Nanobody substitutions against ribonuclease P protein component 2

The surface that this nanobody covers on ribonuclease P protein component 2 combines a helical face with a neighbouring loop. Aromatic and aliphatic side chains occupy its middle, and charged ones line its rim. Every structure and effect described here is predicted, and none comes from measurement.

Target sequence: MRQVSSMEDKPKTLPASLRAKRRYIIFEVVSEKPIDYIELVGAIWRSFLDFLGELKTSELNFWLIKNLYDPKTQRGIIRCSPDQVEYVRAALSLIDQIGETRALIKVNSVTGTIKSAKKKYLGFTDLTDFEK

Starting binder: EVQLVESGGGLVKPGGSLRLSCAASGFTIGRAQMFWFRQAPGKEREFVSAINTEGDIEYADSVKGRFTISRDNAKNSLYLQMNSLRAEDTAVYYCVTIYVSGGDVRIYWGQGTLVTVSS

Predicted complex (target, then binder):
């Protein structure tokens, strides 16, 4: 039987306001061909492994929010813990190919709430918006 | 060697229910991101649901409120409870993981289990 205090669950004593601090990284994939969600998640994990090595990568906990990934614009939001933001930003900057497709990932901004992230996501201007 | 084996698919009438199971071996599902995907004939693979190592869950909008993902770490198994099934849910359902170990990242797909929703 697993020990409650030492296993994967959060400590039971943390207040709700402190247990789930998150950061949201708003990004866009610029690529020659559309990049599928699962391939993108895999490529990001590959970049972590190449950049950080197996031990640090095993401690990483990021979430590419599927419902906020727009396949037409390839814009999306990654959720991660505050102490992992710089690792995630660095790993994203190192990607130059996903599968056989040349690609790069532009980080627009980082926020502390999903509400702010959605606002910036909706108001974000990027290189693919040639009307401006 | 990572293996994912789905079961529980079958023929069901609209409005019915099915429970899919995915038995995992070669890794601990509690330490991996786990997904359900599906592919209808002639269509691309479609995200259905995901559960991460912290227990956060996401559903595709088309299944939200009708499908429930869960896992049982003791049995090293992932589940998808499907209620209020519709004809458009007809597809092969795949259990998927992204496995990181041994200096490699691999996306593993199970063999799939067929769900047919038909009168």
């Amino acid at each position: 039987m697993r020990q409650v205090s030492s296993m994967e669950d959060k400590p039971k004593t943390l207040p709700a306001s402190l247990r789930a601090k998150r950061r949201y990284i708003i990004f866009e994939v610029v690529s020659e061909k559309p990049i599928d969600y699962i391939e993108l998640v895999g490529a990001i994990w590959r970049s972590f492994l190449d950049f950080l090595g197996e031990l640090k990568t095993s401690e990483l906990n990021f979430w590419l929010i599927k419902n906020l990934y727009d396949p037409k614009t390839q814009r999306g939001i990654i959720r991660c813990s505050p102490d992992q933001v710089e690792y995630v930003r660095a790993a994203l900057s190192l990607i130059d190919q996903i599968g056989e497709t040349r690609a790069l990932i532009k980080v627009n901004s980082v926020t502390g709430t999903i509400k702010s992230a959605k606002k910036k996501y909706l108001g974000f201007t990027d290189l693919t918006d040639f009307e401006k | 060697e990572v293996q994912l084996v789905e079961s529980g698919g079958g023929l069901v009438k609209p409005g019915g229910s099915l429970r899919l199971s995915c038995a995992a071996s070669g890794f601990t599902i509690g330490r991996a991101q786990m997904f359900w995907f599906r592919q209808a004939p002639g269509k691309e693979r479609e995200f259905v649901s995901a559960i991460n190592t912290e227990g956060d869950i996401e559903y595709a909008d088309s299944v939200k409120g009708r499908f429930t993902i869960s896992r049982d770490n003791a049995k090293n198994s992932l589940y998808l409870q499907m209620n209020s099934l519709r004809a458009e849910d007809t597809a092969v359902y795949y259990c998927v993981t992204i496995y990181v170990s041994g200096g490699d990242v691999r996306i593993y797909w199970g063999q799939g289990t067929l769900v047919t929703v038909s009168s």

Numbering is sequential along each chain and follows no antibody scheme. In the starting model, the binder's CDR3 loop lies over target Ile38, Trp45, Arg46 and Leu49 on the helical face. CDR2 covers the target loop around Trp63 and forms salt bridges with target Arg22 and Arg79, while binder Phe35 and Phe37 meet target Ile38. Each variant is made from and compared with the baseline, meaning the best design so far.

1. With V105Y in place, the binder is predicted to underperform the baseline by a wide margin. Binder Val105 in CDR3 rests against target Trp45, Arg46 and Leu49, whereas the tyrosine variant cannot be placed reliably on the target. A phenol ring is probably too large for a position so close to the helix.

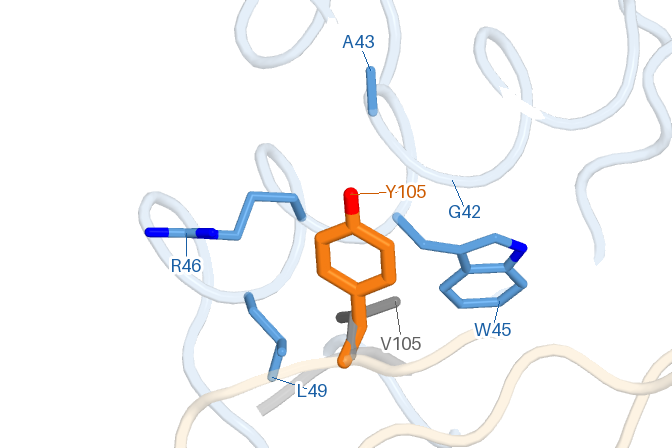
V105Y beside target Gly42, Trp45, Arg46 and Leu49, with the old side chain gray, the new one orange and target residues blue. In every panel, a dashed line is a polar contact in that particular model; the text follows the consensus of the predictions, so the two can differ.

2. As a result of E58V and I107V, much of the predicted affinity is lost. Binder Glu58 in CDR2 hydrogen-bonds to target Trp63 and Asn67 and to the backbone of Lys66 and Asn67, while binder Ile107 in CDR3 touches target Ile38. The variant has no dependable pose. Valine cannot replace the glutamate's hydrogen bonds, which is a plausible cause, although the shorter side chain at 107 may contribute.

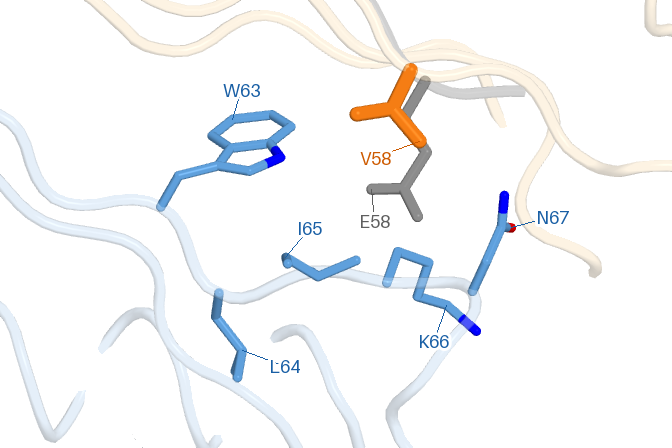
E58V beside the target loop from Trp63 to Asn67.

3. The E54H mutant is expected to bind less avidly than the baseline. Binder Glu54 in CDR2 forms a salt bridge with target Arg22 and a hydrogen bond with target Asn61. Histidine keeps only the packing against Asn61, and binder Asp56 also loses its bridge to Arg22. A mostly neutral ring seems a poor replacement for a carboxylate at this basic edge.

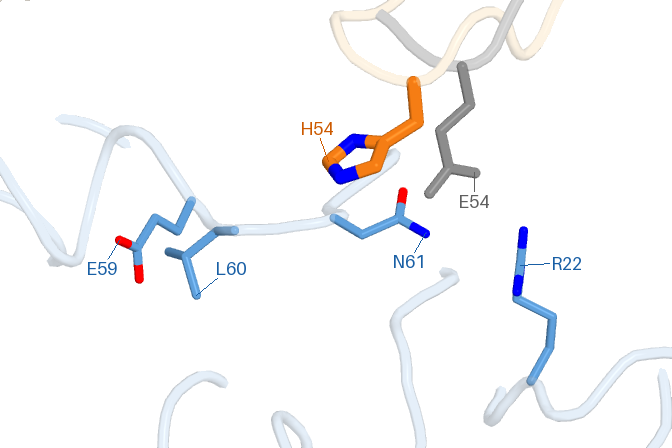
E54H with target Arg22, Glu59, Leu60 and Asn61.

4. With N52Y and D56V in place, the modelled binder falls far short of the baseline. In CDR2, Asn52 lies against target Trp63, and Asp56 pairs with target Arg22 and Arg79. No trustworthy arrangement emerges for the variant. Crowding by tyrosine and removal of a negative charge are both reasonable explanations, and this pair does not separate them.

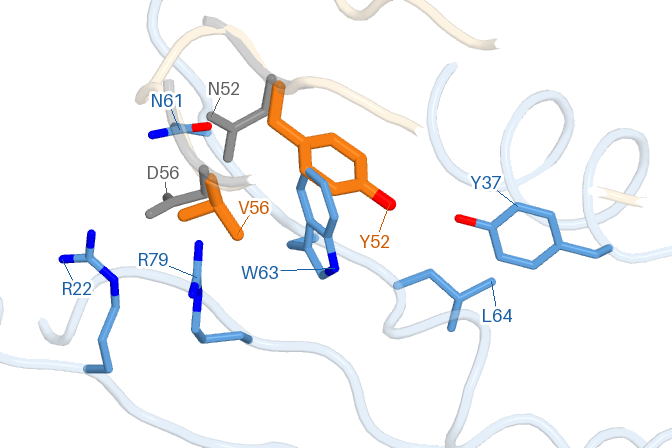
N52Y and D56V laid onto the earlier design's pose, near target Arg22, Asn61, Trp63 and Arg79.

5. As a result of I57T and I98V, predicted affinity is gained. Binder position 57 in CDR2 only grazes target Trp63, before and after. In CDR3, Val98 keeps the isoleucine's contacts with target Ile38, Val41 and Trp45 but gives up Gly42. The smaller side chain may sit more easily against the helix, or threonine may better suit a peripheral site, but the contacts do not settle it. Both substitutions enter the baseline.

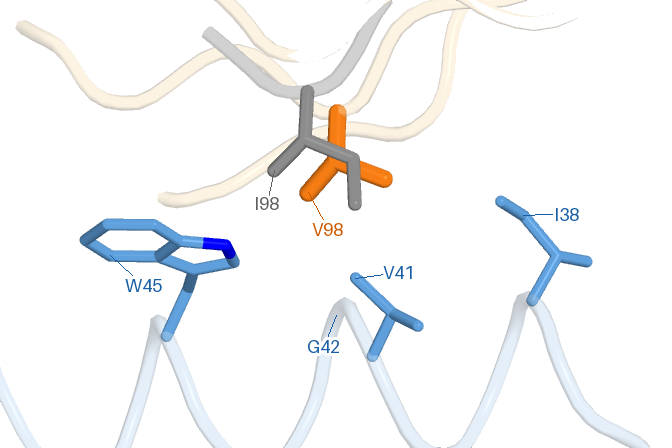
I98V with target Ile38, Val41, Gly42 and Trp45.

6. The mutant carrying I51R and G103R is expected to bind about as well as the baseline. Binder position 51 in CDR2 brushes target Trp63 with either side chain. In CDR3, Gly103 has marginal contact with target Leu49 and Glu54, and Arg103 with Leu49 alone. Neither arginine finds a charged partner on the target, and neither is carried forward.

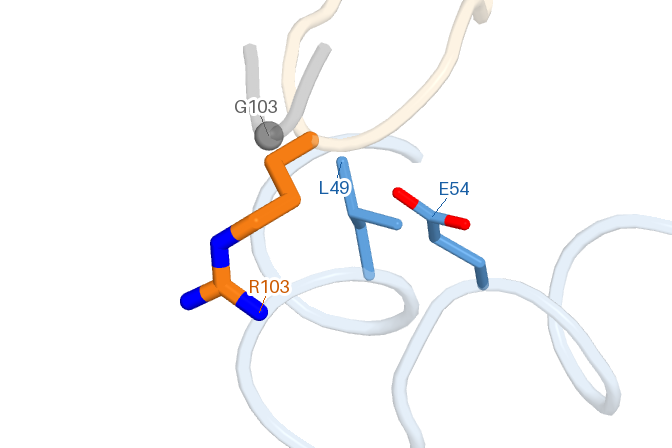
G103R with target Leu49 and Glu54.

7. With Q33F and E54L in place, the binder is predicted to bind far more weakly than the baseline. Binder Gln33 in CDR1 lightly touches target Val41, Trp45 and Trp63, and binder Glu54 engages target Arg22 and Asn61. The variant's placement is uncertain. Leucine cannot form the salt bridge, a loss also seen with E54H, and phenylalanine may additionally crowd the tryptophans.

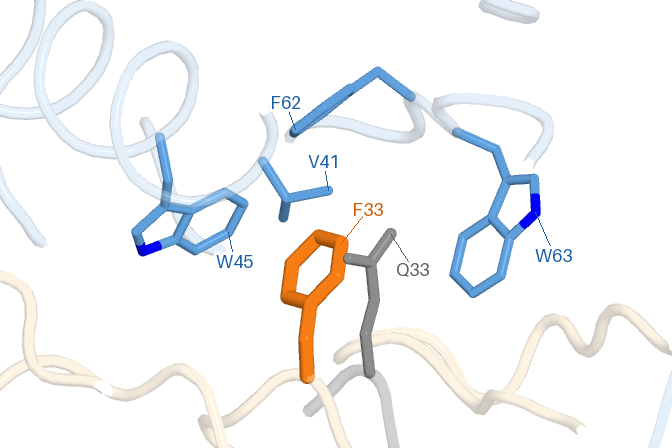
Q33F among target Val41, Trp45, Phe62 and Trp63.

8. As a result of F35V and D56M, computed affinity drops sharply. Binder Phe35 in CDR1 covers target Tyr37 and Ile38, and binder Asp56 bridges to target Arg22 and Arg79. With no reliable pose, the new contacts are unknown. Valine offers less hydrophobic surface and methionine has no charge, so either could be responsible.

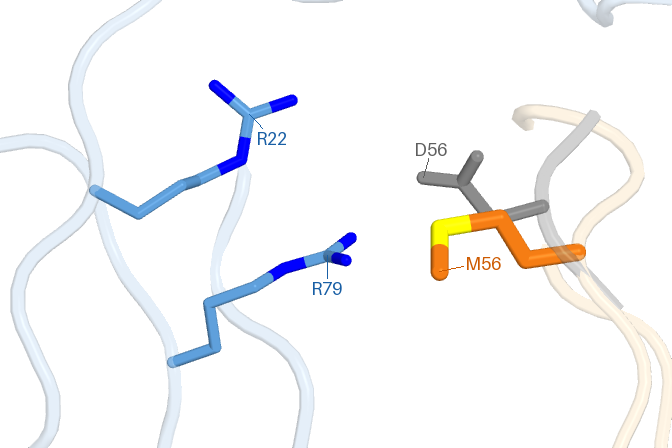
D56M with target Arg22 and Arg79.

9. The I29F mutant is predicted to bind less avidly than the baseline. Neither side chain at this CDR1 position makes lasting contact with the target. Elsewhere, binder Phe47 gains contact with target Tyr37, and binder Val105 loses contact with target Gly42. These shifts do not clearly explain the result, though an indirect effect on loop shape is possible.

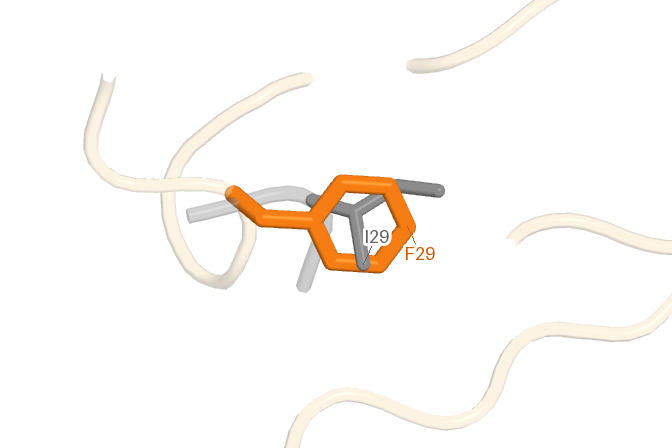
I29F, with no target residue near enough to be drawn.

10. With N52I and Y59R in place, the modelled binder greatly underperforms the baseline. In CDR2, Ile52 leans on target Trp63 as asparagine does, and Arg59 preserves the tyrosine's backbone hydrogen bond to target Asn67. Binder Phe35 picks up target Trp63, while binder Val98 loses target Ile38. Such modest changes leave the large decline unexplained, and it cannot be assigned to either substitution.

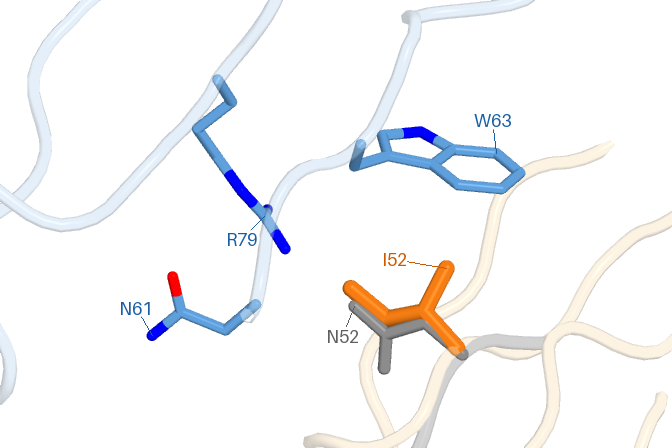
N52I with target Asn61, Trp63 and Arg79.

11. As a result of N52G and Y99L, computed affinity rises. Binder Gly52 retains little of the asparagine's contact with target Trp63. Binder Asp56 now lies against that ring and gives up its salt bridge to target Arg22. Position 99 in CDR3 has no persistent target contact as tyrosine or leucine. Glycine may let CDR2 settle differently around the tryptophan, although an indirect contribution from Leu99 is also possible. Both substitutions join the baseline.

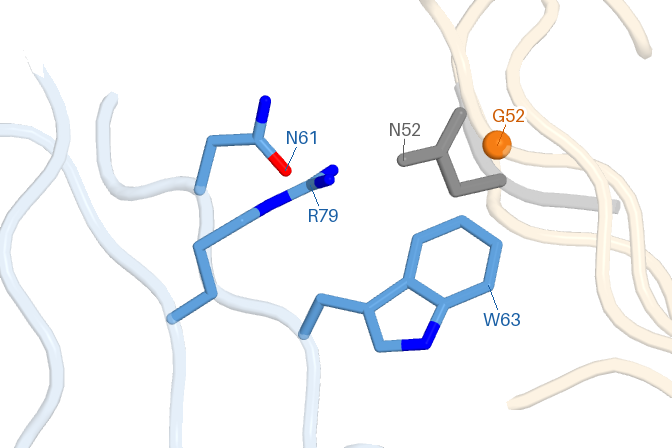
N52G with target Asn61, Trp63 and Arg79.

12. The V105G mutant is expected to bind more avidly than the baseline. Glycine gives up the valine's packing against target Trp45, Arg46 and Leu49 but keeps the backbone hydrogen bond to Arg46. Binder Phe47 gains target Tyr37, binder Glu58 gains a hydrogen bond to target Asn67, and binder Val98 trades target Ile38 for Gly42. Together with V105Y, this suggests that less bulk here lets the wider interface seat better. Gly105 is carried forward.

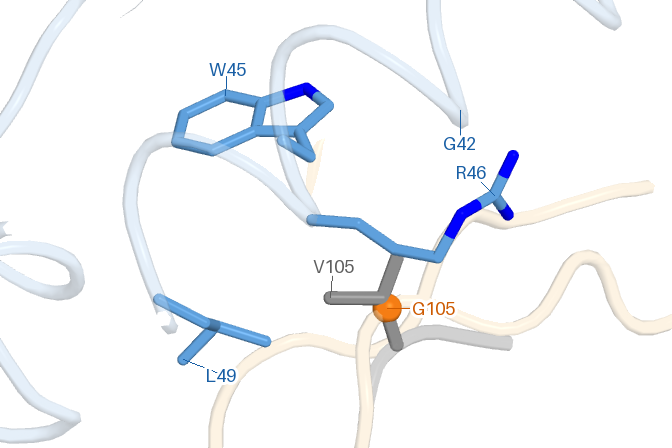
V105G with target Gly42, Trp45, Arg46 and Leu49.

13. With V100F in place, the binder is predicted to underperform the baseline. Binder Val100 in CDR3 sits against target Trp45, Leu49 and Thr57. Phenylalanine keeps these partners and also reaches target Ser58, so lost contact is not the explanation. The ring may fit with some strain where a compact side chain fits comfortably.

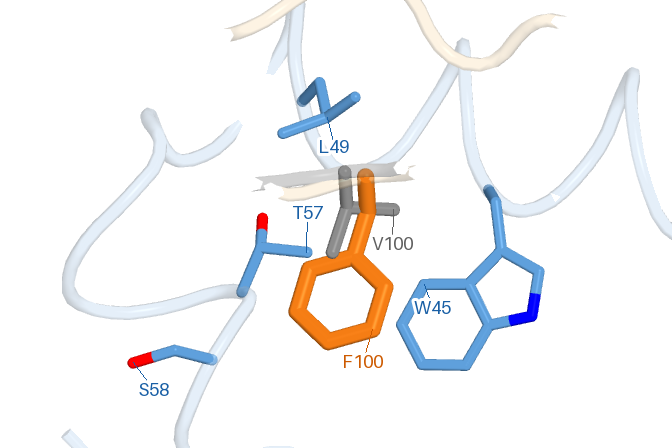
V100F with target Trp45, Leu49, Thr57 and Ser58.

14. As a result of G102N, predicted affinity is essentially neither gained nor lost. This CDR3 position hydrogen-bonds to target Glu54 through its backbone as either glycine or asparagine. A main-chain interaction can survive a change of side chain, which probably accounts for the tolerance. The baseline keeps Gly102.

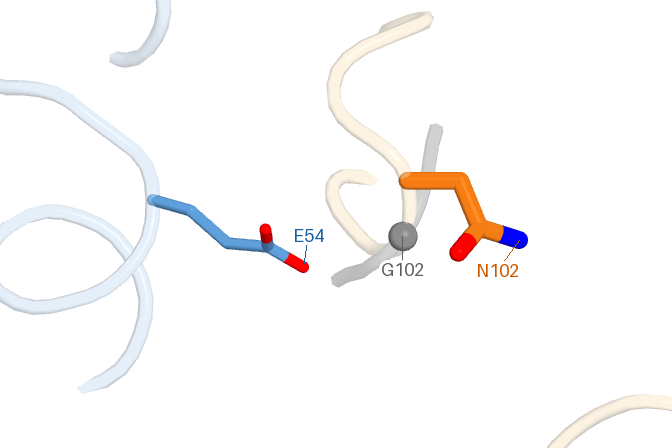
G102N with target Glu54.

15. The mutant carrying Q33N and G105V is expected to bind far less avidly than the baseline. Binder Gln33 now rests on target Trp63, and the backbone of binder Gly105 bonds to target Arg46. The variant yields no convincing pose. Restoring valine undoes a favorable step, but earlier designs dock with Val105, so the shorter reach of Asn33 may add to the loss.

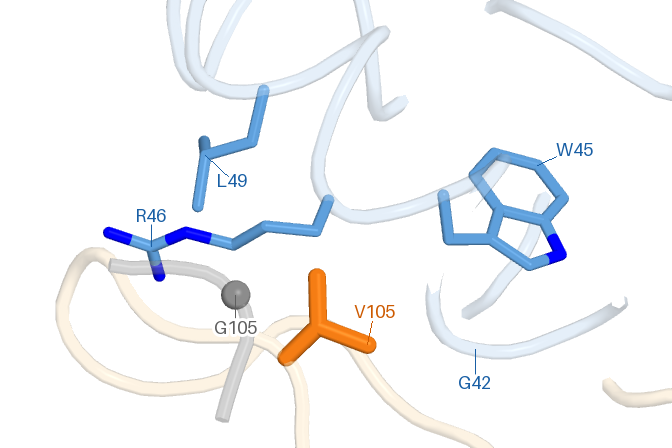
G105V with target Gly42, Trp45, Arg46 and Leu49.

16. With G103R in place, the modelled binder falls far below the baseline. Binder position 103 only skims target Leu49 as either residue, and binder Phe47 loses contact with target Tyr37. The local contacts do not account for so large a drop. The same substitution makes little difference alongside I51R in variant 6, so its cost seems to depend on the surrounding sequence, perhaps on a CDR3 that now carries Leu99 and Gly105.

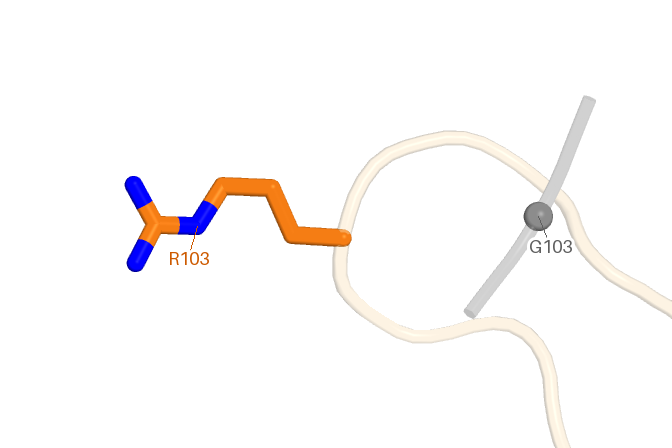
G103R with the old binder laid onto the new pose and no target residue near enough to be drawn.

17. As a result of G102R and G103R, a great deal of predicted affinity is lost. The backbone bond from binder Gly102 to target Glu54 disappears, as does the light touch of binder Gly103 on target Leu49, and neither arginine holds a target contact. Binder Gln33 gains a hydrogen bond to the backbone of target Phe62 and binder Val98 gains target Val41, while binder Phe47 loses target Tyr37. Adjacent bulky, like-charged residues may distort this glycine-rich stretch of CDR3.

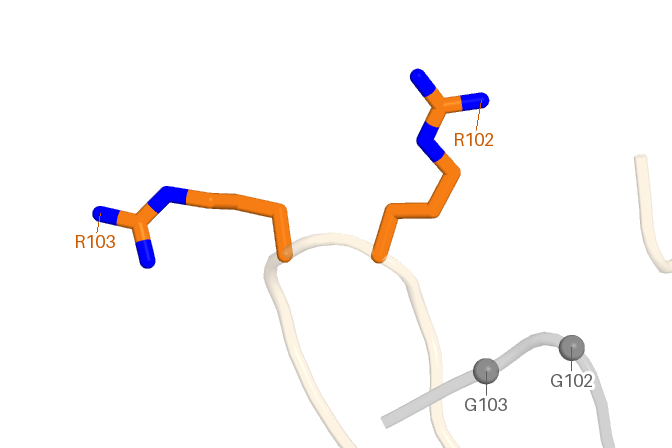
G102R and G103R with the old binder laid onto the new pose and no target residue near enough to be drawn.

18. The mutant carrying V100R and G103M is expected to bind much less avidly than the baseline. Binder Val100 occupies the patch formed by target Trp45, Leu49 and Thr57, with binder Gly103 just reaching Leu49. The variant cannot be positioned with confidence. A long, charged arginine plausibly suits this largely nonpolar patch poorly, though replacing the flexible Gly103 may matter too.

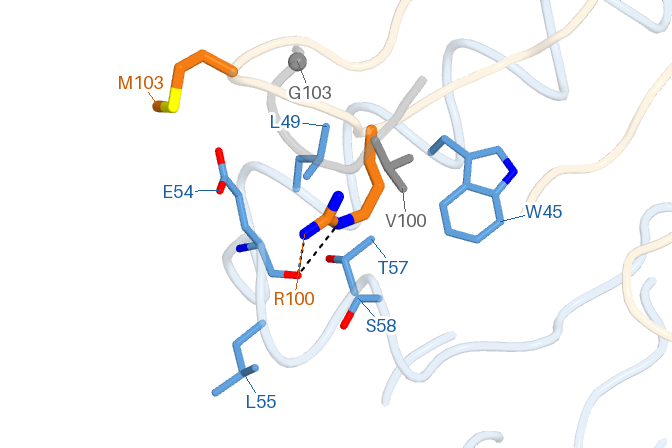
V100R and G103M with target Trp45, Leu49, Glu54 and Thr57.

The best design overall is variant 12, which carries N52G, I57T, I98V, Y99L and V105G. It is predicted to bind far better than the starting design, and its interface is modelled with confidence.

Final binder: EVQLVESGGGLVKPGGSLRLSCAASGFTIGRAQMFWFRQAPGKEREFVSAIGTEGDTEYADSVKGRFTISRDNAKNSLYLQMNSLRAEDTAVYYCVTVLVSGGDGRIYWGQGTLVTVSS

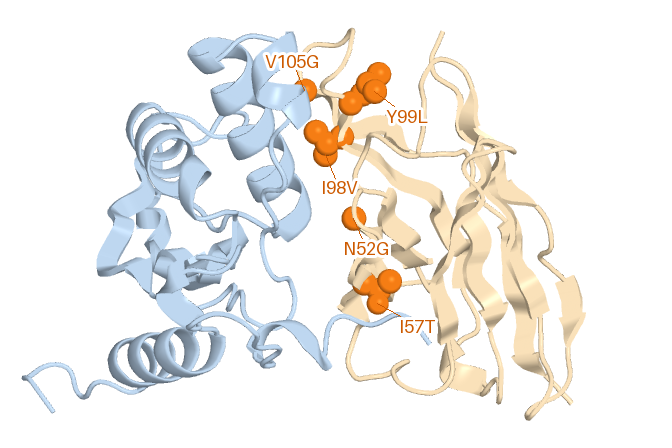
The whole final complex, with the target pale blue, the binder pale orange and side chains that differ from the start as orange spheres.

Along the target's loop and basic rim, the predictions favor acidic side chains in CDR2. Binder Glu54 pairs with target Arg22, binder Asp56 pairs with target Arg79, and binder Glu58 hydrogen-bonds to target Trp63, Lys66 and Asn67. The evidence is most direct for binder Glu54, since the other acids change only in paired substitutions. Beside target Trp63, the favored binder has Gln33, Ala50 and Gly52, and variants that include a large residue at 52 fare poorly.

On the helical face, the predictions favor hydrophobic cover without excess bulk. Binder Phe35, Phe37, Phe47, Val96 and Ile107 surround target Tyr37 and Ile38, while compact valines at binder positions 98 and 100 meet target Trp45. Backbone hydrogen bonds link binder position 102 to target Glu54 and binder position 105 to target Arg46. Glycine or asparagine serves at 102, and glycine is the best residue tried at 105.

The predictions argue against removing the CDR2 acids, placing aromatic rings at binder positions 29, 100 or 105, or adding arginine at the tip of the final CDR3. They favor a binder that keeps its charge pairing and central aromatic contacts and uses small side chains where it lies closest to the target.